The target is a short-chain dehydrogenase from Actinomycetota, and the binder is a nanobody; residues are numbered sequentially along each chain as shown.

Target sequence: MQNAVIITGGGSGLGKALAKLLSSKGESVITIDRSGEVDLKADLSTVNGRVEAVQKSLELCPSPKAVVSNAGLSPIHSNPIEILEVNWFGAVHILEHFLSPLSLNAGSSAVAVSSIGAAIGGDPVLEQYLLDRNSDKAIDLVTKLSKASPLDAGIIAYSSCKSALARFVRLNTLKWAEAGVRLNGIAPGKMETPMLDSLLAHPNVSSGIEAMPTGIAKSAPAEEVANVIDFFLNPKSSFVHGQILYVDGGSEALLRPDLI

Starting binder sequence: QVQLQESGGGLVQAGGSLRLSCAVSGSLLRFLTVGWYRQAPGKQREFVASILLFIVIYYRDSVKGRFTISRDNAKNTVYLQMNSLKPEDTAVYYCNARGYPDPYDEEEVDYWGQGTQVTVSS

Structure prediction before any mutation:
């Protein structure tokens, strides 16, 4: 297979919607997820799972057209350590190990799926441990937070990972440009997925989610967010590089009106 | 250095409403849980409400449904909207923030405001 788009988290939500969109346009797609109807089953919470995902993807498509790092666990996932492993360590492993294969394909690109959680922010010490790749200290910090409140630890871990991922995109602008590969991120707001449904059902979280300021509509279908990712993969965005685009109906601008 | 300044207390008749504000200053906390505690004369200080990052909200059972905690990130301010006030709500209300004063080597620390008096007359 040639010029495939590799999508992690392709078994549900945004990843599934994106895979469907791209396939309907005649694109070759390789979906990766721990479960569901996907081309490759892999568990990105482990080092071996990440290695297998990259290896098996490249066996199917040695020169991918694009990589969308979309796999992620919910902020209310029961194990905050797994949030670190999937949402940061798994995500950056996928992006970094596809850089060289992507560089072999002219016009290739990668998209990191962050979140409005990046704008909310998390623990800046945790964020720095993630960027430094100090997994032991990151895990120790989240373990300490979990002893006080597993829910708070999960929310903090999620936002810290998504913020670190957005920073990863920015910090890697030159390195990826030198390899001839565009790297951008998107940060969805309230997107109509099972993840949002579970947040809206949570007794301690639902009122905060409902209170999130929005300008356009309270939420959007995953398909509308997938259209934005498709734009970043398209040659028409060839001068778009190192950018984080909030796809949230205006939420980030309302939270941080003075930040560009 | 984190500083907390409460405002909005006062005298109100039973059934009335007040809105407390807690302005958080002293630069950036590394992350912030902000909460409200209260202390009536002769009683221990008790938890009222807390909010982490807009998202995780907790209430004392006796105020749930009557009080609403919220945060305005642009103003770095946390609010406690108190409706359907009862004489039993009479207390000094303290804002509390938990975070790290120094990102390099400090443990999480509690910061307290000076308190604002809320008096609910019957």
């Amino acid at each position: 297979m040639q010029n495939a788009v590799i999508i992690t988290g392709g078994g549900s939500g945004l990843g599934k919607a994106l895979a469907k969109l791209l396939s309907s346009k005649g694109e070759s797609v390789i979906t990766i997820d721990r479960s569901g109807e996907v081309d490759l089953k892999a568990d990105l919470s482990t080092v071996n799972g990440r290695v297998e995902a990259v290896q098996k993807s490249l066996e199917l498509c040695p020169s991918p057209k694009a990589v969308v790092s979309n796999a992620g666990l919910s902020p209310i996932h029961s194990n905050p350590i797994e949030i670190l492993e999937v949402n940061w360590f798994g995500a950056v492993h996928i992006l970094e190990h596809f850089l060289s294969p992507l560089s072999l394909n002219a016009g290739s690109s990668a998209v990191a799926v962050s979140s409005i959680g990046a704008a909310i922010g998390g623990d800046p010490v945790l964020e720095q441990y993630l960027l430094d790749r100090n997994s032991d200290k990151a895990i120790d910090l989240v373990t300490k937070l979990s002893k006080a409140s597993p829910l708070d630890a999960g929310i903090i871990a999620y936002s810290s990972c998504k913020s670190a991922l957005a920073r990863f995109v920015r910090l890697n602008t030159l390195k990826w440009a030198e390899a001839g590969v565009r790297l951008n991120g998107i940060a969805p707001g309230k997107m109509e997925t099972p993840m949002l449904d579970s947040l809206l059902a949570h007794p301690n979280v639902s009122s905060g989610i409902e209170a999130m300021p929005t300008g356009i509509a309270k939420s959007a279908p995953a398909e509308e967010v997938a259209n934005v990712i498709d734009f970043f993969l398209n040659p028409k965005s060839s001068f778009v590089h190192g950018q984080i685009l909030y796809v949230d109906g205006g939420s980030e601008a309302l939270l941080r009106p003075d930040l560009i | 250095q984190v500083q907390l300044q409460e405002s909005g207390g006062g005298l109100v008749q039973a059934g009335g409403s007040l809105r407390l504000s807690c302005a958080v200053s002293g630069s950036l906390l590394r992350f912030l849980t902000v909460g409200w505690y209260r202390q009536a004369p002769g009683k221990q200080r008790e938890f009222v409400a807390s909010i982490l990052l807009f998202i995780v909200i907790y209430y004392r059972d006796s105020v749930k449904g009557r009080f609403t905690i919220s945060r305005d990130n642009a103003k770095n301010t946390v609010y406690l909207q108190m409706n359907s006030l009862k004489p039993e709500d009479t207390a000094v209300y303290y804002c509390n923030a938990r975070g790290y004063p120094d990102p390099y080597d400090e443990e999480e620390v509690d910061y307290w405001g000076q308190g604002t008096q809320v008096t609910v007359s019957s």

The structures described here are computed models of the target and binder together, and every binding outcome is a prediction drawn from them, not a measurement.

## Y58F

Y58 sits in CDR2 of the binder. In the starting design it hydrogen-bonded to the target's D152 and packed against N204. The substitution kept the aromatic ring and removed only the hydroxyl. The effect of Y58F on predicted binding was strongly detrimental, so the starting design remained the running best. The model could not place F58 reliably against the target. The likely reason is that phenylalanine has no hydroxyl to offer the acidic D152.

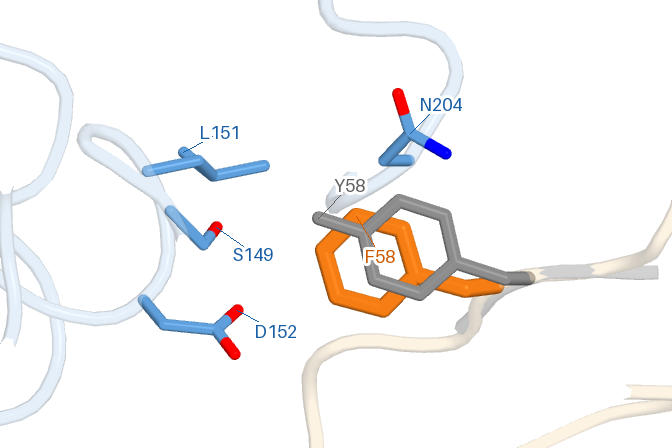
Close-up of Y58F, with the old side chain in gray, the new one in orange and the target's S149, L151, D152 and N204 in blue. In every panel, a dashed line is a polar contact in that particular model; a bond that most other predictions lack is treated as absent in the text.

## Y58S + E107D

The same tyrosine was replaced by serine, alongside E107D in CDR3. E107 had no lasting contact with the target. In comparison to the running best, the binder carrying Y58S + E107D showed a predicted loss of affinity, and it was set aside. S58 made no stable contact, and D107 was as detached as E107 had been. Serine keeps a hydroxyl but is much smaller than tyrosine, so it was probably too short to replace it.

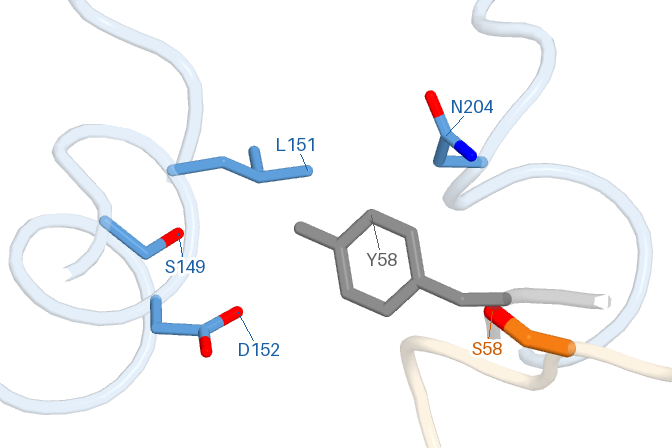
Close-up of Y58S beside the target's S149, L151, D152 and N204.

## F54M

F54, also in CDR2, packed against the target's L255. Methionine is also hydrophobic, but flexible and not aromatic. It was F54M alone whose consequences were tested here: predicted binding improved, and M54 was carried forward. M54 still packed against L255, so the listed contacts do not explain the gain.

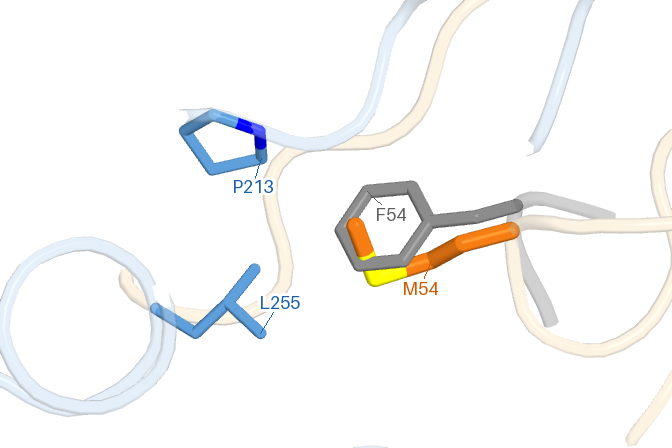
Close-up of F54M with the target's P213 and L255.

## L52Y + P103A

In the running best, L52 of CDR2 lay against the target's D152, I155 and I156, while P103 of CDR3 only grazed V125. The effect of L52Y + P103A on predicted binding was severely detrimental, and neither substitution was kept. Y52 retained D152 but lost both isoleucines, and the hydrogen bond from Y58 to D152 disappeared. A103 packed against V125 and L141, F31 reached P124, and Y100 reached K144. The lost hydrophobic contact at position 52 is a plausible cause, though the pair was not separated.

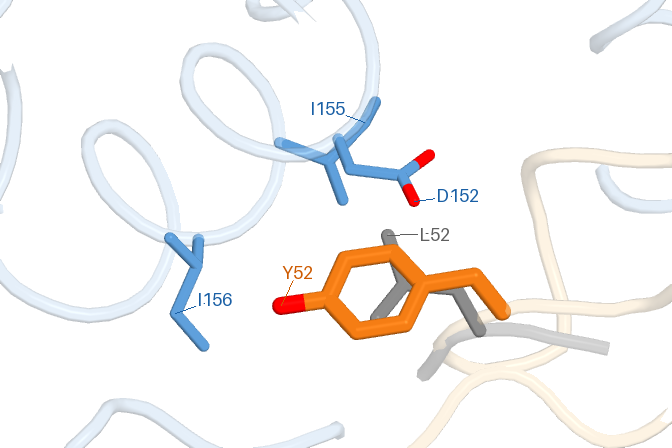
Close-up of L52Y with the target's D152, I155 and I156.

## Y100R + P103E

Both residues are in CDR3, and both touched the target only lightly: Y100 at L145, P103 at V125. In comparison to the running best, the binder carrying Y100R + P103E showed a predicted gain in affinity, and both substitutions were carried forward. R100 formed a salt bridge with D123 and packed against V125, while E103 packed against P124 and Q128. L29 also gained contact with R256, and L53 with I120. Pairing a positive arginine with the negative D123 probably helped, but E103 may have contributed too.

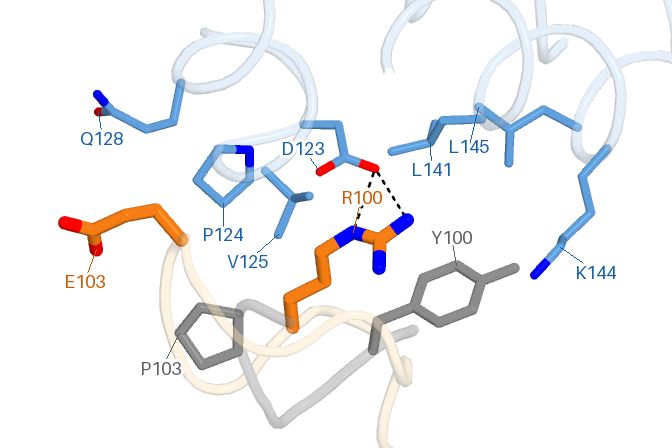
Close-up of Y100R and P103E with the target's D123, P124, V125, Q128, L141, K144 and L145.

## L53F + R100L

L53 of CDR2 packed against I120, I155 and I156 of the target, and R100 held its salt bridge with D123. It was L53F + R100L whose consequences were tested next: predicted binding worsened greatly, and the running best stood. F53 kept the two helical isoleucines, gained G121 and G122, and lost I120. L100 only brushed D123 and L145. Contacts from L29 to R256 and L32 to D123 vanished as well. Losing the charge pair with D123 likely hurt, but the larger ring at 53 could share the blame.

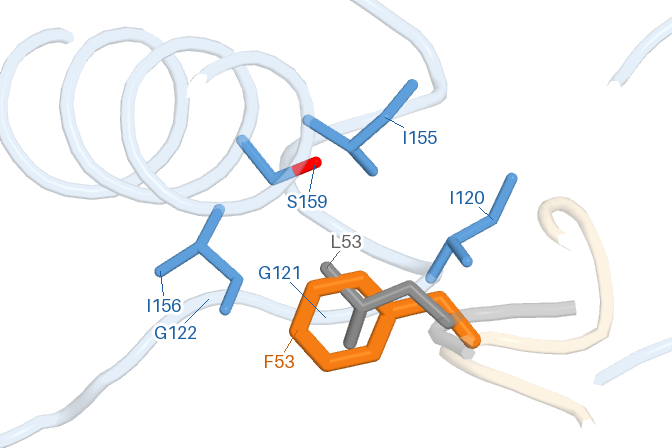
Close-up of L53F with the target's I120, G121, G122, I155, I156 and S159.

## T33R + D105S

T33 of CDR1 had no lasting contact with the target, and D105 of CDR3 made only a faint one with V125. The effect of T33R + D105S on predicted binding was favorable, and both substitutions joined the running best. R33 formed a salt bridge with D152, while S105 touched V125 as faintly as D105 had. The gain came even though E106 lost its hydrogen bond to Y129 and its salt bridge with K137. The new opposite-charge pair at D152 is the most visible explanation, although D105S was not tested apart.

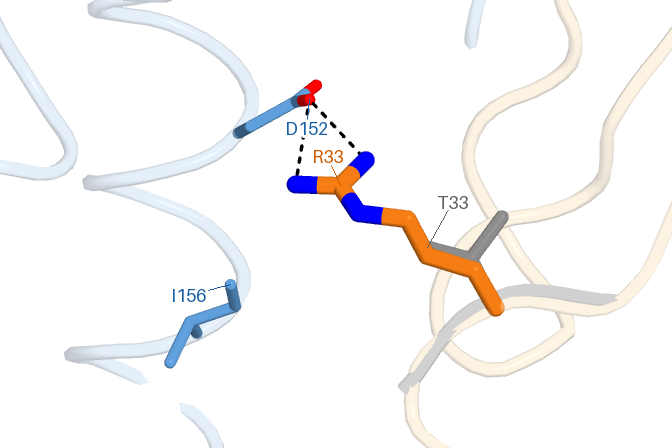
Close-up of T33R with the target's D152 and I156.

## I55L + Y58V

I55 of CDR2 packed against the target's I120, V205 and I209. Y58 now hydrogen-bonded to S149 as well as D152 and packed against D152 and N204. In comparison to the running best, the binder carrying I55L + Y58V showed a predicted loss of affinity, and it was dropped. L55 touched I155 and I209 instead, V58 touched nothing stably, and I57 lost a backbone hydrogen bond to N204. Valine cannot make tyrosine's side-chain hydrogen bonds, which probably accounts for part of the loss.

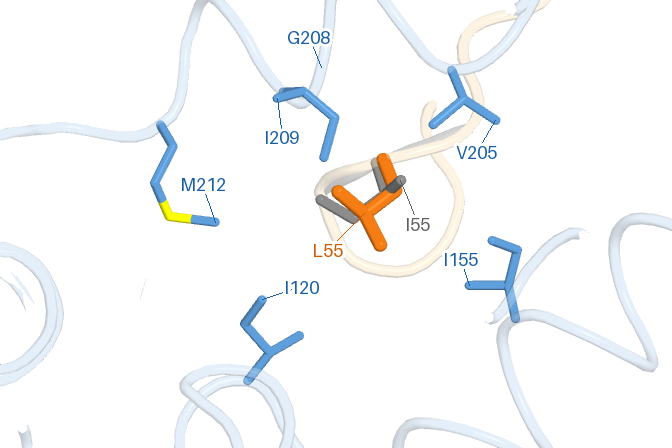
Close-up of I55L with the target's I120, I155, V205, G208, I209 and M212.

## L52N + Y104D

L52 still packed against D152, I155 and I156, and Y104 of CDR3 had only a slight contact with V125. It was L52N + Y104D whose consequences were examined: predicted binding worsened, and the running best was unchanged. N52 gained a hydrogen bond to D152 but left both isoleucines, and D104 touched nothing. The salt bridge between R33 and D152 was also lost. A polar side chain is probably a poor substitute where leucine covers hydrophobic residues.

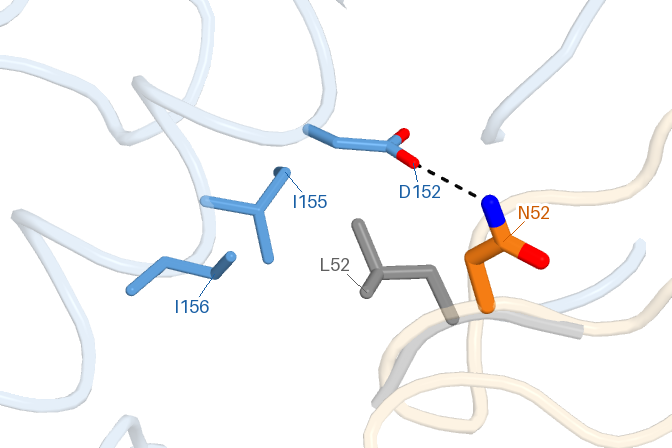
Close-up of L52N with the target's D152, I155 and I156.

## R33S + V56R

This variant removed the arginine at 33, which paired with D152, and placed one at 56 in CDR2, where V56 had packed against L151, I155 and N204. The effect of R33S + V56R on predicted binding was roughly neutral, so the running best kept R33 and V56. S33 made no lasting contact, while R56 formed its own salt bridge with D152 and still packed against L151 and I155. Y58 lost its hydrogen bond to D152. The charge pair had in effect moved from one loop to another, which may be why little changed.

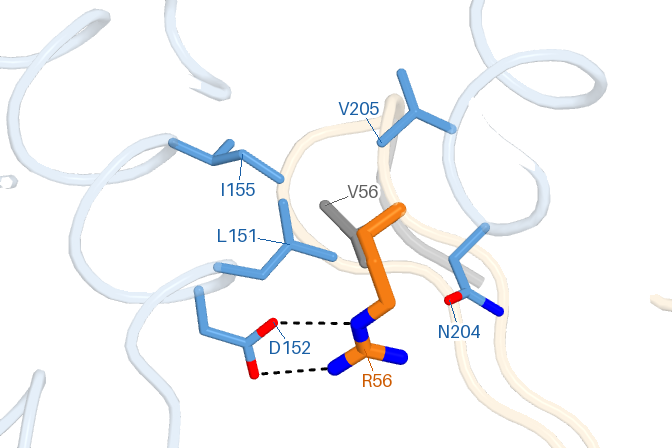
Close-up of V56R with the target's L151, D152, I155, N204 and V205.

## L52Y + I55Q

Here two hydrophobic CDR2 residues changed together: L52, on D152, I155 and I156, and I55, on I120, V205 and I209. In comparison to the running best, the binder carrying L52Y + I55Q showed a large predicted loss of affinity, and it was rejected. Y52 kept D152 and I156. Q55 hydrogen-bonded to S159 and packed against I120 and I155, but lost V205 and I209. One new hydrogen bond probably did not repay the lost hydrophobic contact.

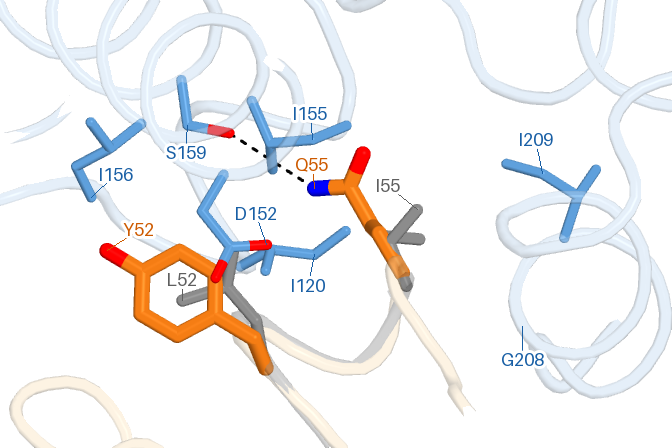
Close-up of L52Y and I55Q with the target's I120, D152, I155, I156, S159, G208 and I209.

## I55T + Y58M

I55 and Y58 began with the contacts described for I55L + Y58V. The effect of I55T + Y58M on predicted binding was detrimental, and neither substitution was retained. T55 packed against I155 and V205, and M58 against N204 alone. E106 regained its contacts with Y129 and K137, yet the I57 backbone hydrogen bond to N204 was lost. Methionine fills space but cannot replace the tyrosine hydroxyl, a likely part of the cost.

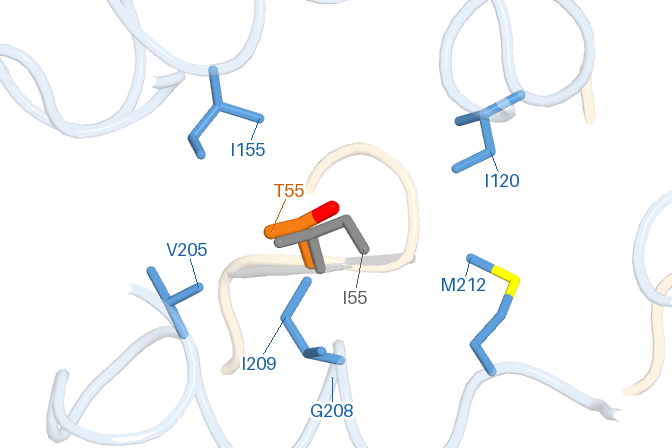
Close-up of I55T with the target's I120, I155, V205, G208, I209 and M212.

## L53V + E103Y

L53 packed against I120, I155 and I156, and E103 against P124. It was L53V + E103Y whose consequences were tested: predicted binding worsened, and the running best held. V53 reached only I155, while Y103 still packed against P124. Valine's smaller side chain probably left the hydrophobic patch less well covered.

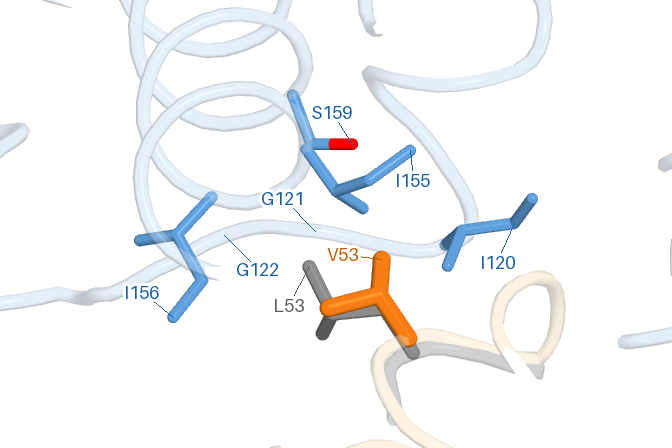
Close-up of L53V with the target's I120, G121, G122, I155, I156 and S159.

## I55Y + Y58Q

The starting contacts were again those of I55, on I120, V205 and I209, and Y58, on S149, D152 and N204. In comparison to the running best, the binder carrying I55Y + Y58Q showed a predicted loss of affinity, and it was not adopted. Y55 held I120 and I209 and added I155, but lost V205. Q58 had no stable contact, and the I57 backbone hydrogen bond to N204 went too. Glutamine is polar but lacks tyrosine's aromatic ring, which may be why it did not hold the site.

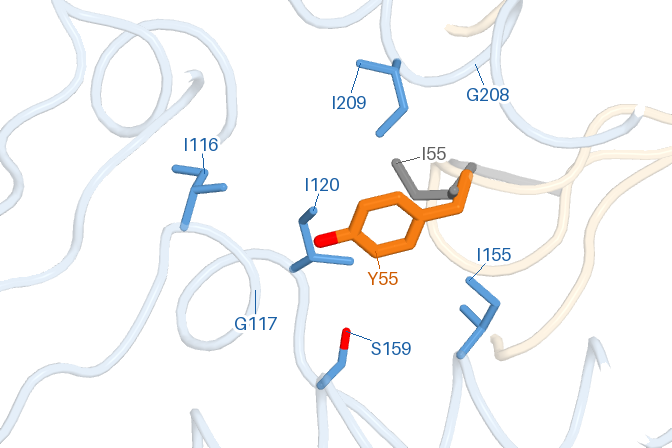
Close-up of I55Y with the target's I116, G117, I120, I155, S159, G208 and I209.

## The overall best

The best design carried F54M, Y100R, P103E, T33R and D105S, and its predicted binding was far better than that of the starting design.

Final binder sequence: QVQLQESGGGLVQAGGSLRLSCAVSGSLLRFLRVGWYRQAPGKQREFVASILLMIVIYYRDSVKGRFTISRDNAKNTVYLQMNSLKPEDTAVYYCNARGRPDEYSEEEVDYWGQGTQVTVSS

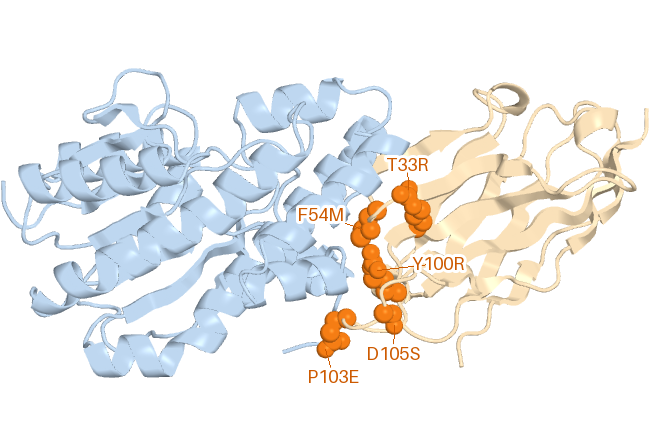
The whole final complex, with the target in pale blue, the binder in pale orange and the side chains that differ from the start as orange spheres.

## What this target wants from a binder

The predictions favor a hydrophobic CDR2 flanked by positive charge. Leucine at 52 and 53 and isoleucine at 55 cover the target's I120, I155, I156, V205 and I209. Every replacement tried at these positions, whether polar, aromatic or just a different aliphatic, went with weaker predicted binding, though always alongside a second substitution. At 54, methionine was favored over phenylalanine.

Position 58 calls for tyrosine, with both its ring and its hydroxyl. Phenylalanine failed on its own, and serine, valine, methionine and glutamine all fared worse in pairs.

The acidic D152 and D123 favor arginine nearby: at 33 or 56 for D152, and at 100 for D123. Glutamate at 103 came with a gain, but its own share is unknown. The things to avoid are polar side chains over the isoleucines, the loss of Y58, and negative charge near D123, where the binder's own E108 still sits close by in the final model.